Client: The target is endoribonuclease YbeY from a Gammaproteobacteria bacterium: MTMRLDLQQAVEAEDLPEEHDFQRWCEAALVAAGQETAVELTIRLCDNAEIQQLNRDFRGKDKPTNVLSFPFEALPIDPLQLLDAYAGDTAQLDLPLLGDIVMAPEVIAAEAQAQGKMLHDHFAHMSIHGVLHLLGYDHSKSTDAEAMERLEIDILHGLGIANPYNYIADSG

The starting minibinder, 65 residues long, is: MVEIKEIKFSISYDGRTKRLELSFDNGWKIIIITEIGLQELFLYDPNGKLKEYAEVKTSKVYSSQ

Where does it sit?

Consultant: Its sheet lies against a largely hydrophobic stretch of the target, including F72, L75, P79, L82 and L83, while its tail runs past target F58 and S69 toward H133. Every structure and outcome here is computed, and none is measured.

Client: The first trial edits the binder with Q39→V/V61→Q. What happens?

Consultant: Q39 touches target F72 and hydrogen-bonds to the E73 backbone; V61, in the tail, nestles among target F58, R59, L68 and F70. Predicted binding is reduced. No reliable pose emerges, so it is only a guess that glutamine is too polar for that mostly hydrophobic site.

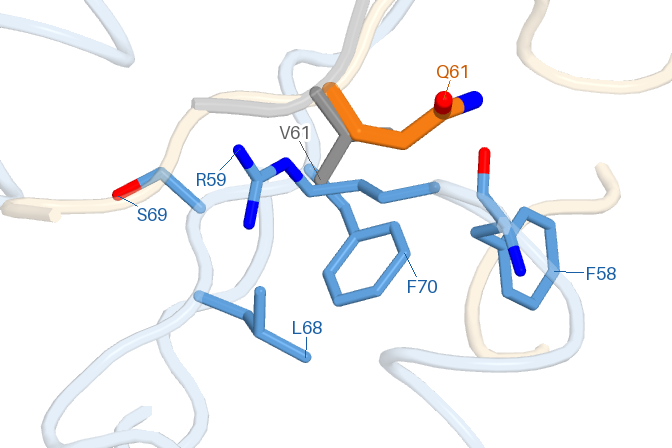
V61→Q near target F58, R59, L68 and F70, with the old side chain gray, the new orange and target residues blue. Here and below, any dashes link polar atoms that lie close in one sampled model; the text counts only contacts that most of the models share.

Client: What about L38→I/Q39→I, in the fourth strand?

Consultant: L38 has no lasting contact, and Q39 meets target F72 and E73 as before. Predicted affinity is higher, making this the reference, the design on which further edits build. I38 stays free, while I39 touches target F72 and L75. A nonpolar side chain plausibly suits them, though neither edit is isolated.

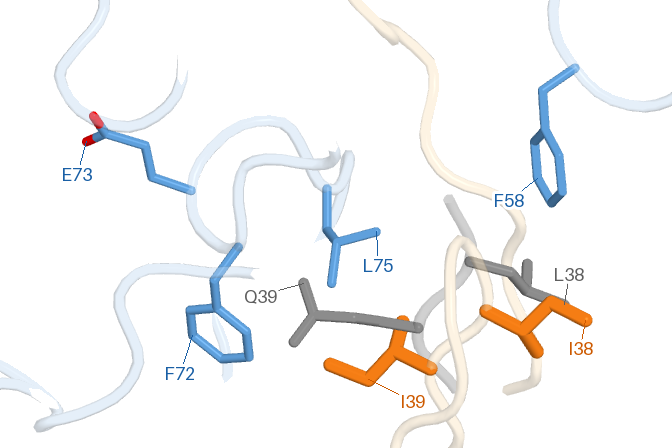
Q39→I/L38→I with target F58, F72, E73 and L75.

Client: And E52→V/V56→Q, in the fifth strand?

Consultant: E52 contacts target L82 and hydrogen-bonds to Y86; V56 rests on target P76 and I77. The pair is predicted to be beneficial and is kept. V52 retains both neighbors without the bond, and Q56 bonds to target E73 while touching P76. Removing charge beside hydrophobic residues may help. Elsewhere, binder F9 gains target P96, and binder Y13 gains target R4.

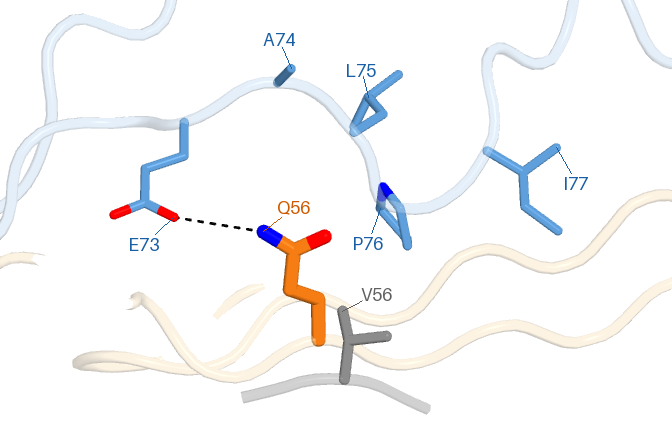
V56→Q with target E73, P76 and I77.

Client: How do the loop edits I4→A/S59→Y fare?

Consultant: I4 grazes target L83 and D89; S59 hydrogen-bonds to target E73 through backbone and side chain. Predicted binding is unchanged, so the reference stays. A4 has no steady partner, and Y59 leans on target E73, perhaps offsetting the lost bonds.

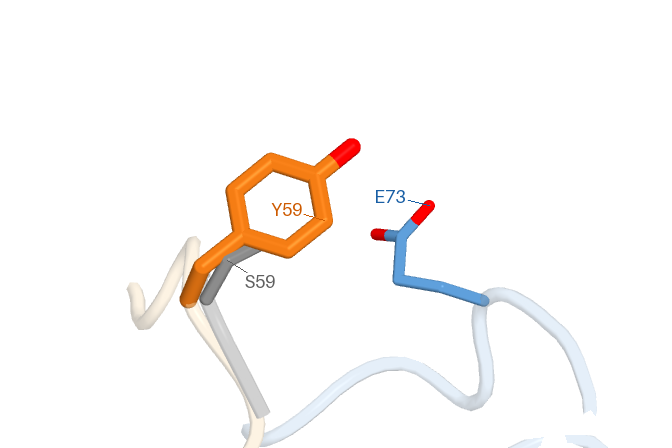
S59→Y beside target E73.

Client: What does V2→E/Y13→W do?

Consultant: V2 is unengaged. Y13, in the first strand, lies against target R4, D6 and E40, hydrogen-bonding to R4 and E40. Predicted affinity is much lower. E2 brushes target D89, and W13 touches only target Q8. Losing tyrosine's polar network is the likely cost.

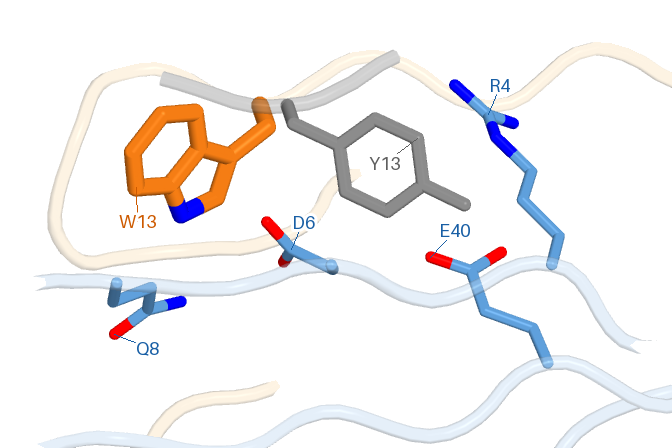
Y13→W with target R4, D6, Q8 and E40.

Client: And R16→E/Y62→N?

Consultant: Loop residue R16 sits near the like-charged target R44. Y62 pairs backbones with target S69 and touches P71 and H133. This is predicted to impair binding. E16 forms a salt bridge with target R44, but N62 loses target P71, so the missing ring may outweigh the better charge match.

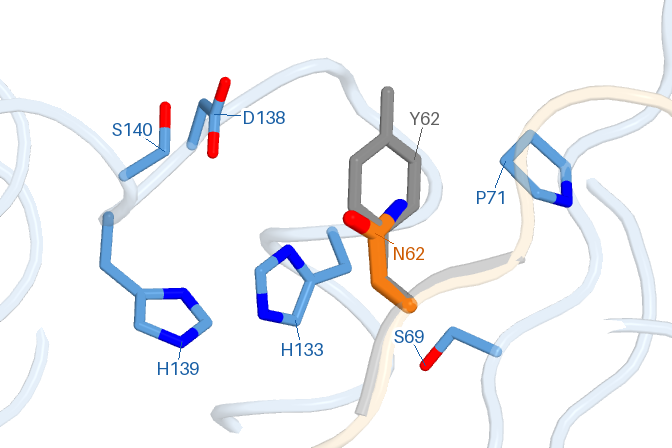
Y62→N with target S69, P71 and H133.

Client: What about K57→R/T58→N, where the fifth strand ends?

Consultant: Both touch target F58, and T58 also meets target F70 and bonds to E73. Predicted binding is improved, and both edits carry forward. Those neighbors remain, while N58 now hydrogen-bonds to the target P71 backbone. Its amide may anchor the tail, though R57 could contribute.

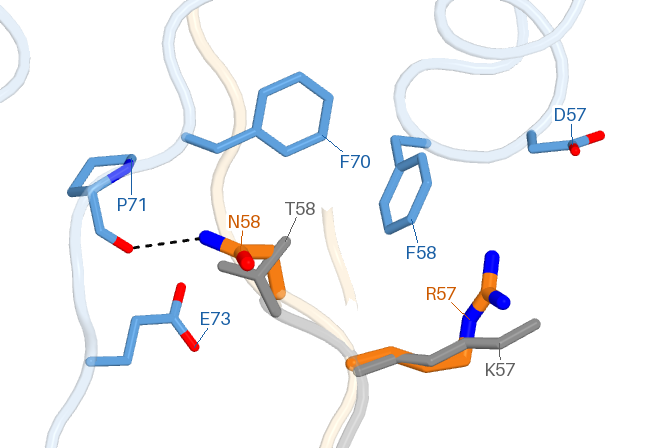
T58→N/K57→R with target F58, F70, P71 and E73.

Client: How does S59→E/Q65→N compare?

Consultant: S59 bonds to target E73, and terminal Q65 skims target R59. The trial is predicted to be neutral and is not kept. N65 remains peripheral. E59 preserves the backbone bond, which may make serine's hydroxyl dispensable.

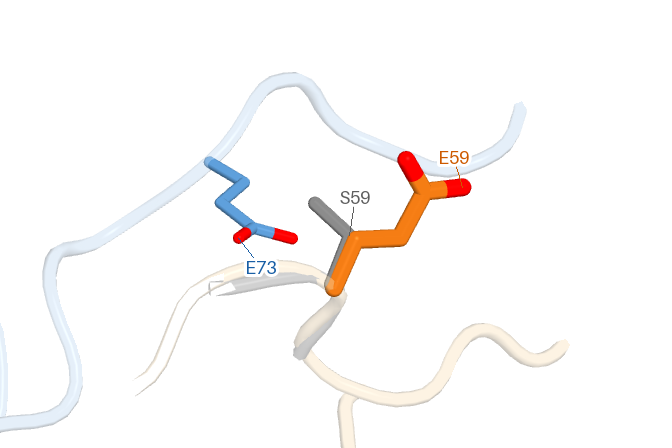
S59→E beside target E73.

Client: And M1→S/Q65→N, at the two ends?

Consultant: M1 has no steady partner, and Q65 only brushes target R59. Predicted affinity is about the same, leaving the reference in place. Neither new residue engages the target, which probably explains it.

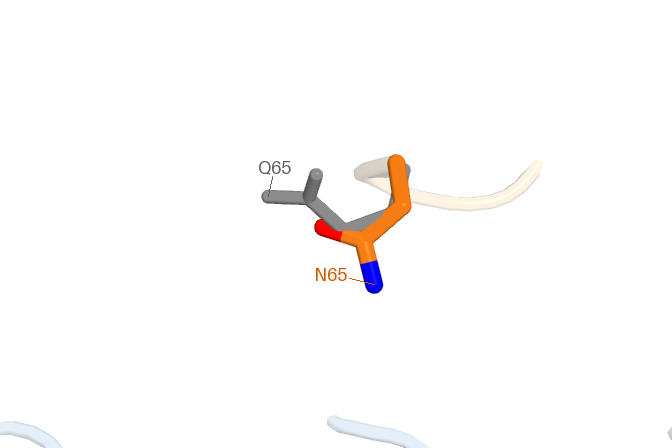
Q65→N, with no target residue close enough to draw.

Client: What happens with I39→V/L43→W?

Consultant: In the fourth strand, I39 touches target F72 and L75, and L43 touches target L82. This is expected to be a much weaker binder. V39 keeps its partners and W43 adds target L83 and Y86, but binder F9 and Y13 lose contacts. The bulky ring may shift the sheet.

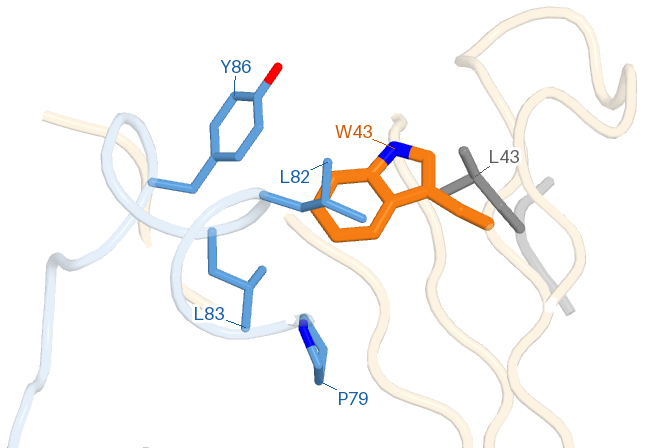
L43→W with target P79, L82, L83 and Y86.

Client: And F9→L/G15→N?

Consultant: F9, in the first strand, rests on target P96; the loop backbone at G15 bonds to target R44. Predicted binding is sharply reduced. L9 loses contact, while N15 reaches target R4 and E40 and binder Y13 loses target R4 and D6. A side chain at 15 may displace the tyrosine.

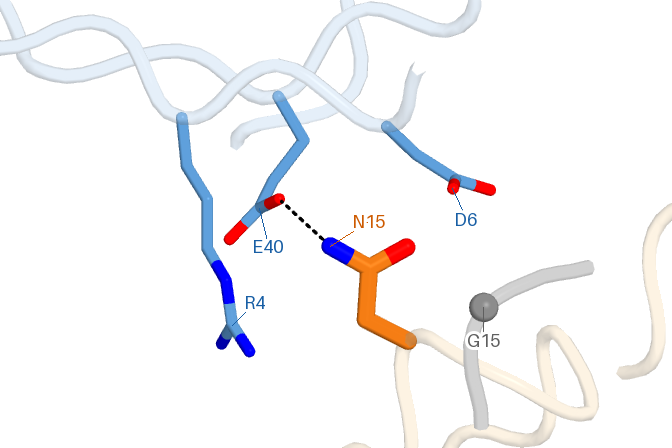
G15→N with target R4, D6 and E40, the old binder overlaid on the new pose.

Client: What about I39→T/S59→E?

Consultant: I39 lies against target F72 and L75, and S59 bonds to target E73. Predicted binding is essentially unchanged, and the reference stands. T39 keeps target L75 and E59 keeps the backbone bond, which apparently suffices.

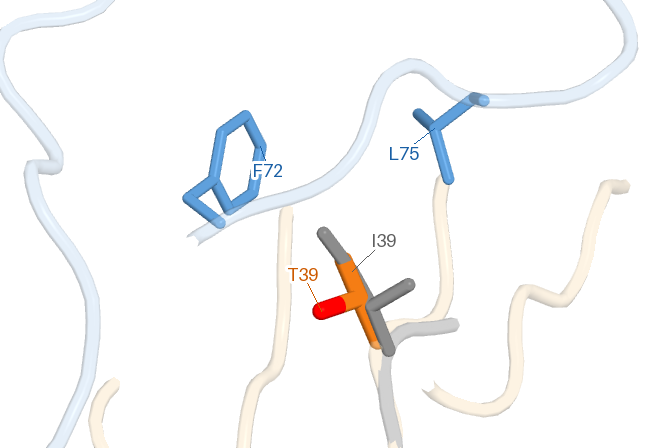
I39→T with target F72 and L75.

Client: How does G15→W/F24→V fare?

Consultant: G15 bonds to target R44, and F24, in the second strand, touches target L83. The pair is predicted to be strongly deleterious. V24 keeps its partner, but W15 settles on target R4 and D6, and binder Y13 loses target R4. Again, crowding at 15 is a plausible cause.

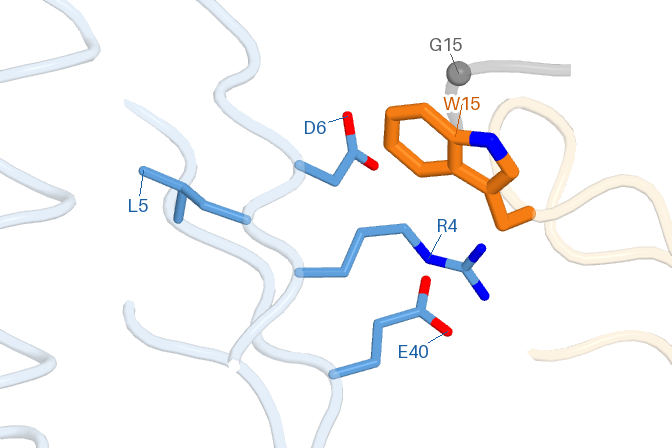
G15→W with target R4, D6 and E40, the old binder overlaid on the new pose.

Client: And I30→M/L41→Y?

Consultant: These sheet residues both touch target P79, and L41 also meets target L75. The edits are predicted to be neutral and are dropped. M30 adds target L93, while Y41 keeps only target L75. Gains and losses in packing may cancel.

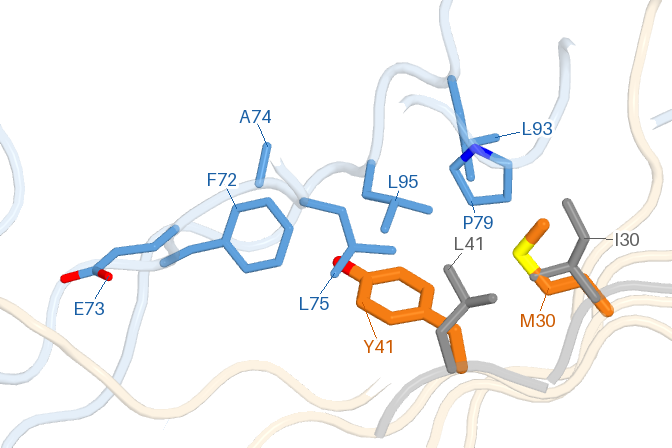
L41→Y/I30→M with target L75, P79 and L93.

Client: What does I4→M/Y13→K do?

Consultant: I4 now touches target T90, and Y13 holds target R4, D6 and E40. Predicted affinity is far lower. Neither replacement makes a lasting contact. Despite the nearby acids, a flexible lysine seems unable to replace the ring and hydroxyl.

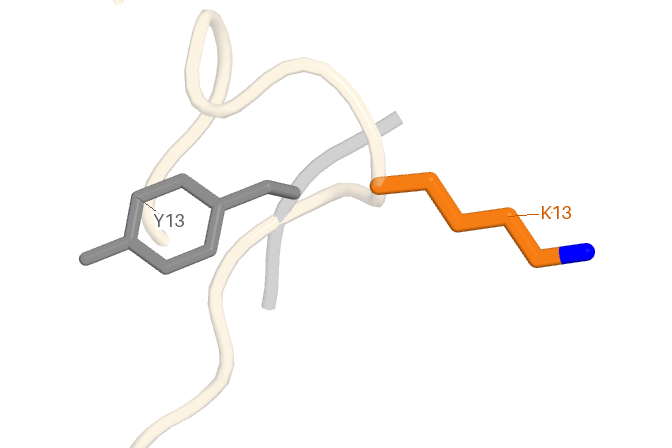
Y13→K, the old binder overlaid on the new pose, with no target residue close enough to draw.

Client: And K51→L/S63→D?

Consultant: K51, in the fifth strand, is unengaged. In the tail, S63 hydrogen-bonds to target R59 and, through its backbone, to target H133. This is predicted to impair binding greatly. L51 reaches target Y86 and D63 forms a salt bridge with target R59, but the bond to target H133 disappears and binder F9 and Y13 lose contacts. The local changes don't readily explain so large a drop.

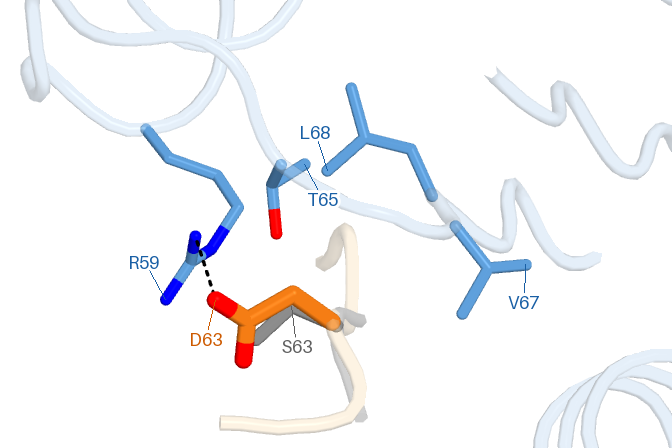
S63→D with target R59, T65, V67 and L68.

Client: What about Y13→P/K18→R?

Consultant: Y13 engages target R4, D6 and E40. K18, in the second strand, forms salt bridges with target E40 and D100 and bonds to T42. Predicted binding is greatly reduced. P13 has no steady contact, and R18 loses target E40. Proline, lacking a backbone NH, may also distort the strand.

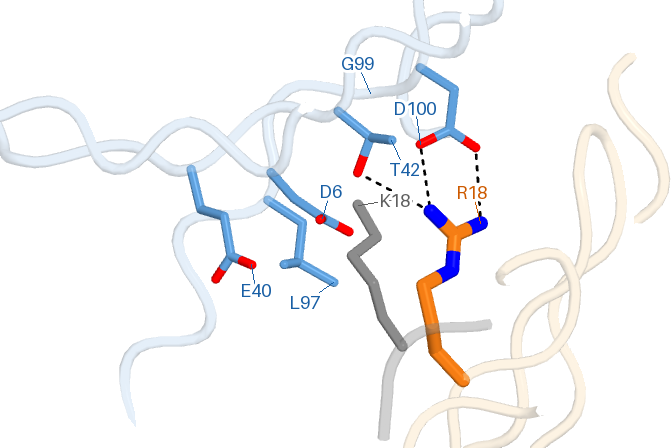
K18→R with target E40, T42 and D100.

Client: And Y13→K/L43→F?

Consultant: Y13 has those same partners, and L43 touches target L82. This is expected to be a weaker binder. K13 is again unengaged, while F43 adds target L83 and Y86. That packing may soften the loss compared with the earlier lysine trial, although that one also changed I4.

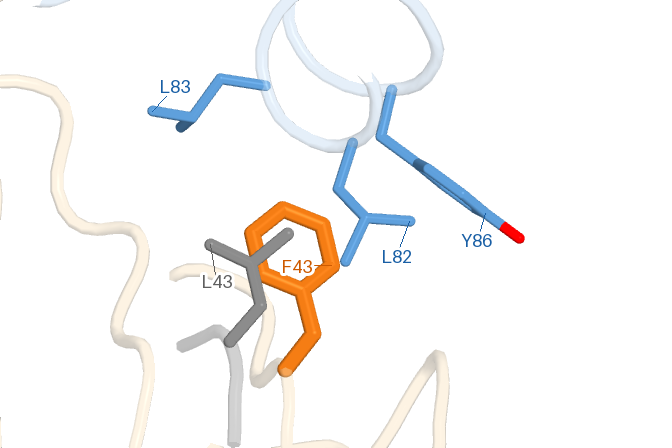
L43→F with target L82, L83 and Y86.

Client: Which design is best overall?

Consultant: The reference carrying L38→I/Q39→I/E52→V/V56→Q/K57→R/T58→N, whose predicted affinity is much higher than the start's: MVEIKEIKFSISYDGRTKRLELSFDNGWKIIIITEIGIIELFLYDPNGKLKVYAEQRNSKVYSSQ

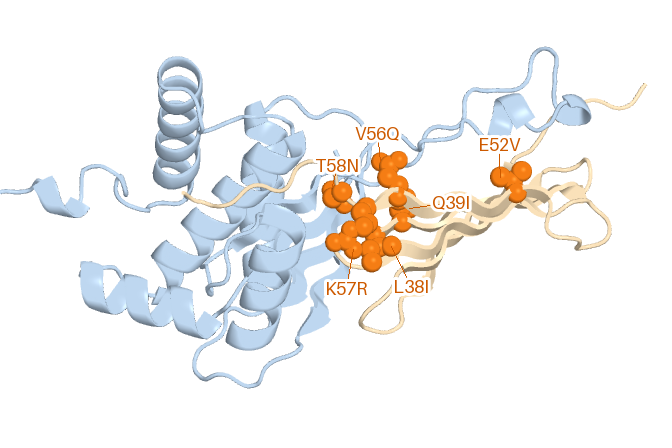
The final complex, target pale blue and binder pale orange, with side chains that differ from the start as orange spheres.

Client: So what does this target want from a binder?

Consultant: The predictions favor a mostly nonpolar sheet face, with binder positions 39, 41, 43 and 52 covering target F72, L75, P79 and L82, and V61 tucked against target F58 and F70. Alongside, they favor amides at binder 56 and 58 that bond to the target backbone, an aromatic ring at 62 and serine at 63. At the target's charged patch of R4, D6, E40 and D100, they favor binder Y13 and K18, with glycine at 15.

Because edits come in pairs, these individual preferences are inferences. Binder positions 1, 59 and 65 appear tolerant. The predictions argue against replacing Y13, adding a side chain at 15, putting tryptophan at 43 or glutamine at 61, and gaining a salt bridge at the expense of existing contacts.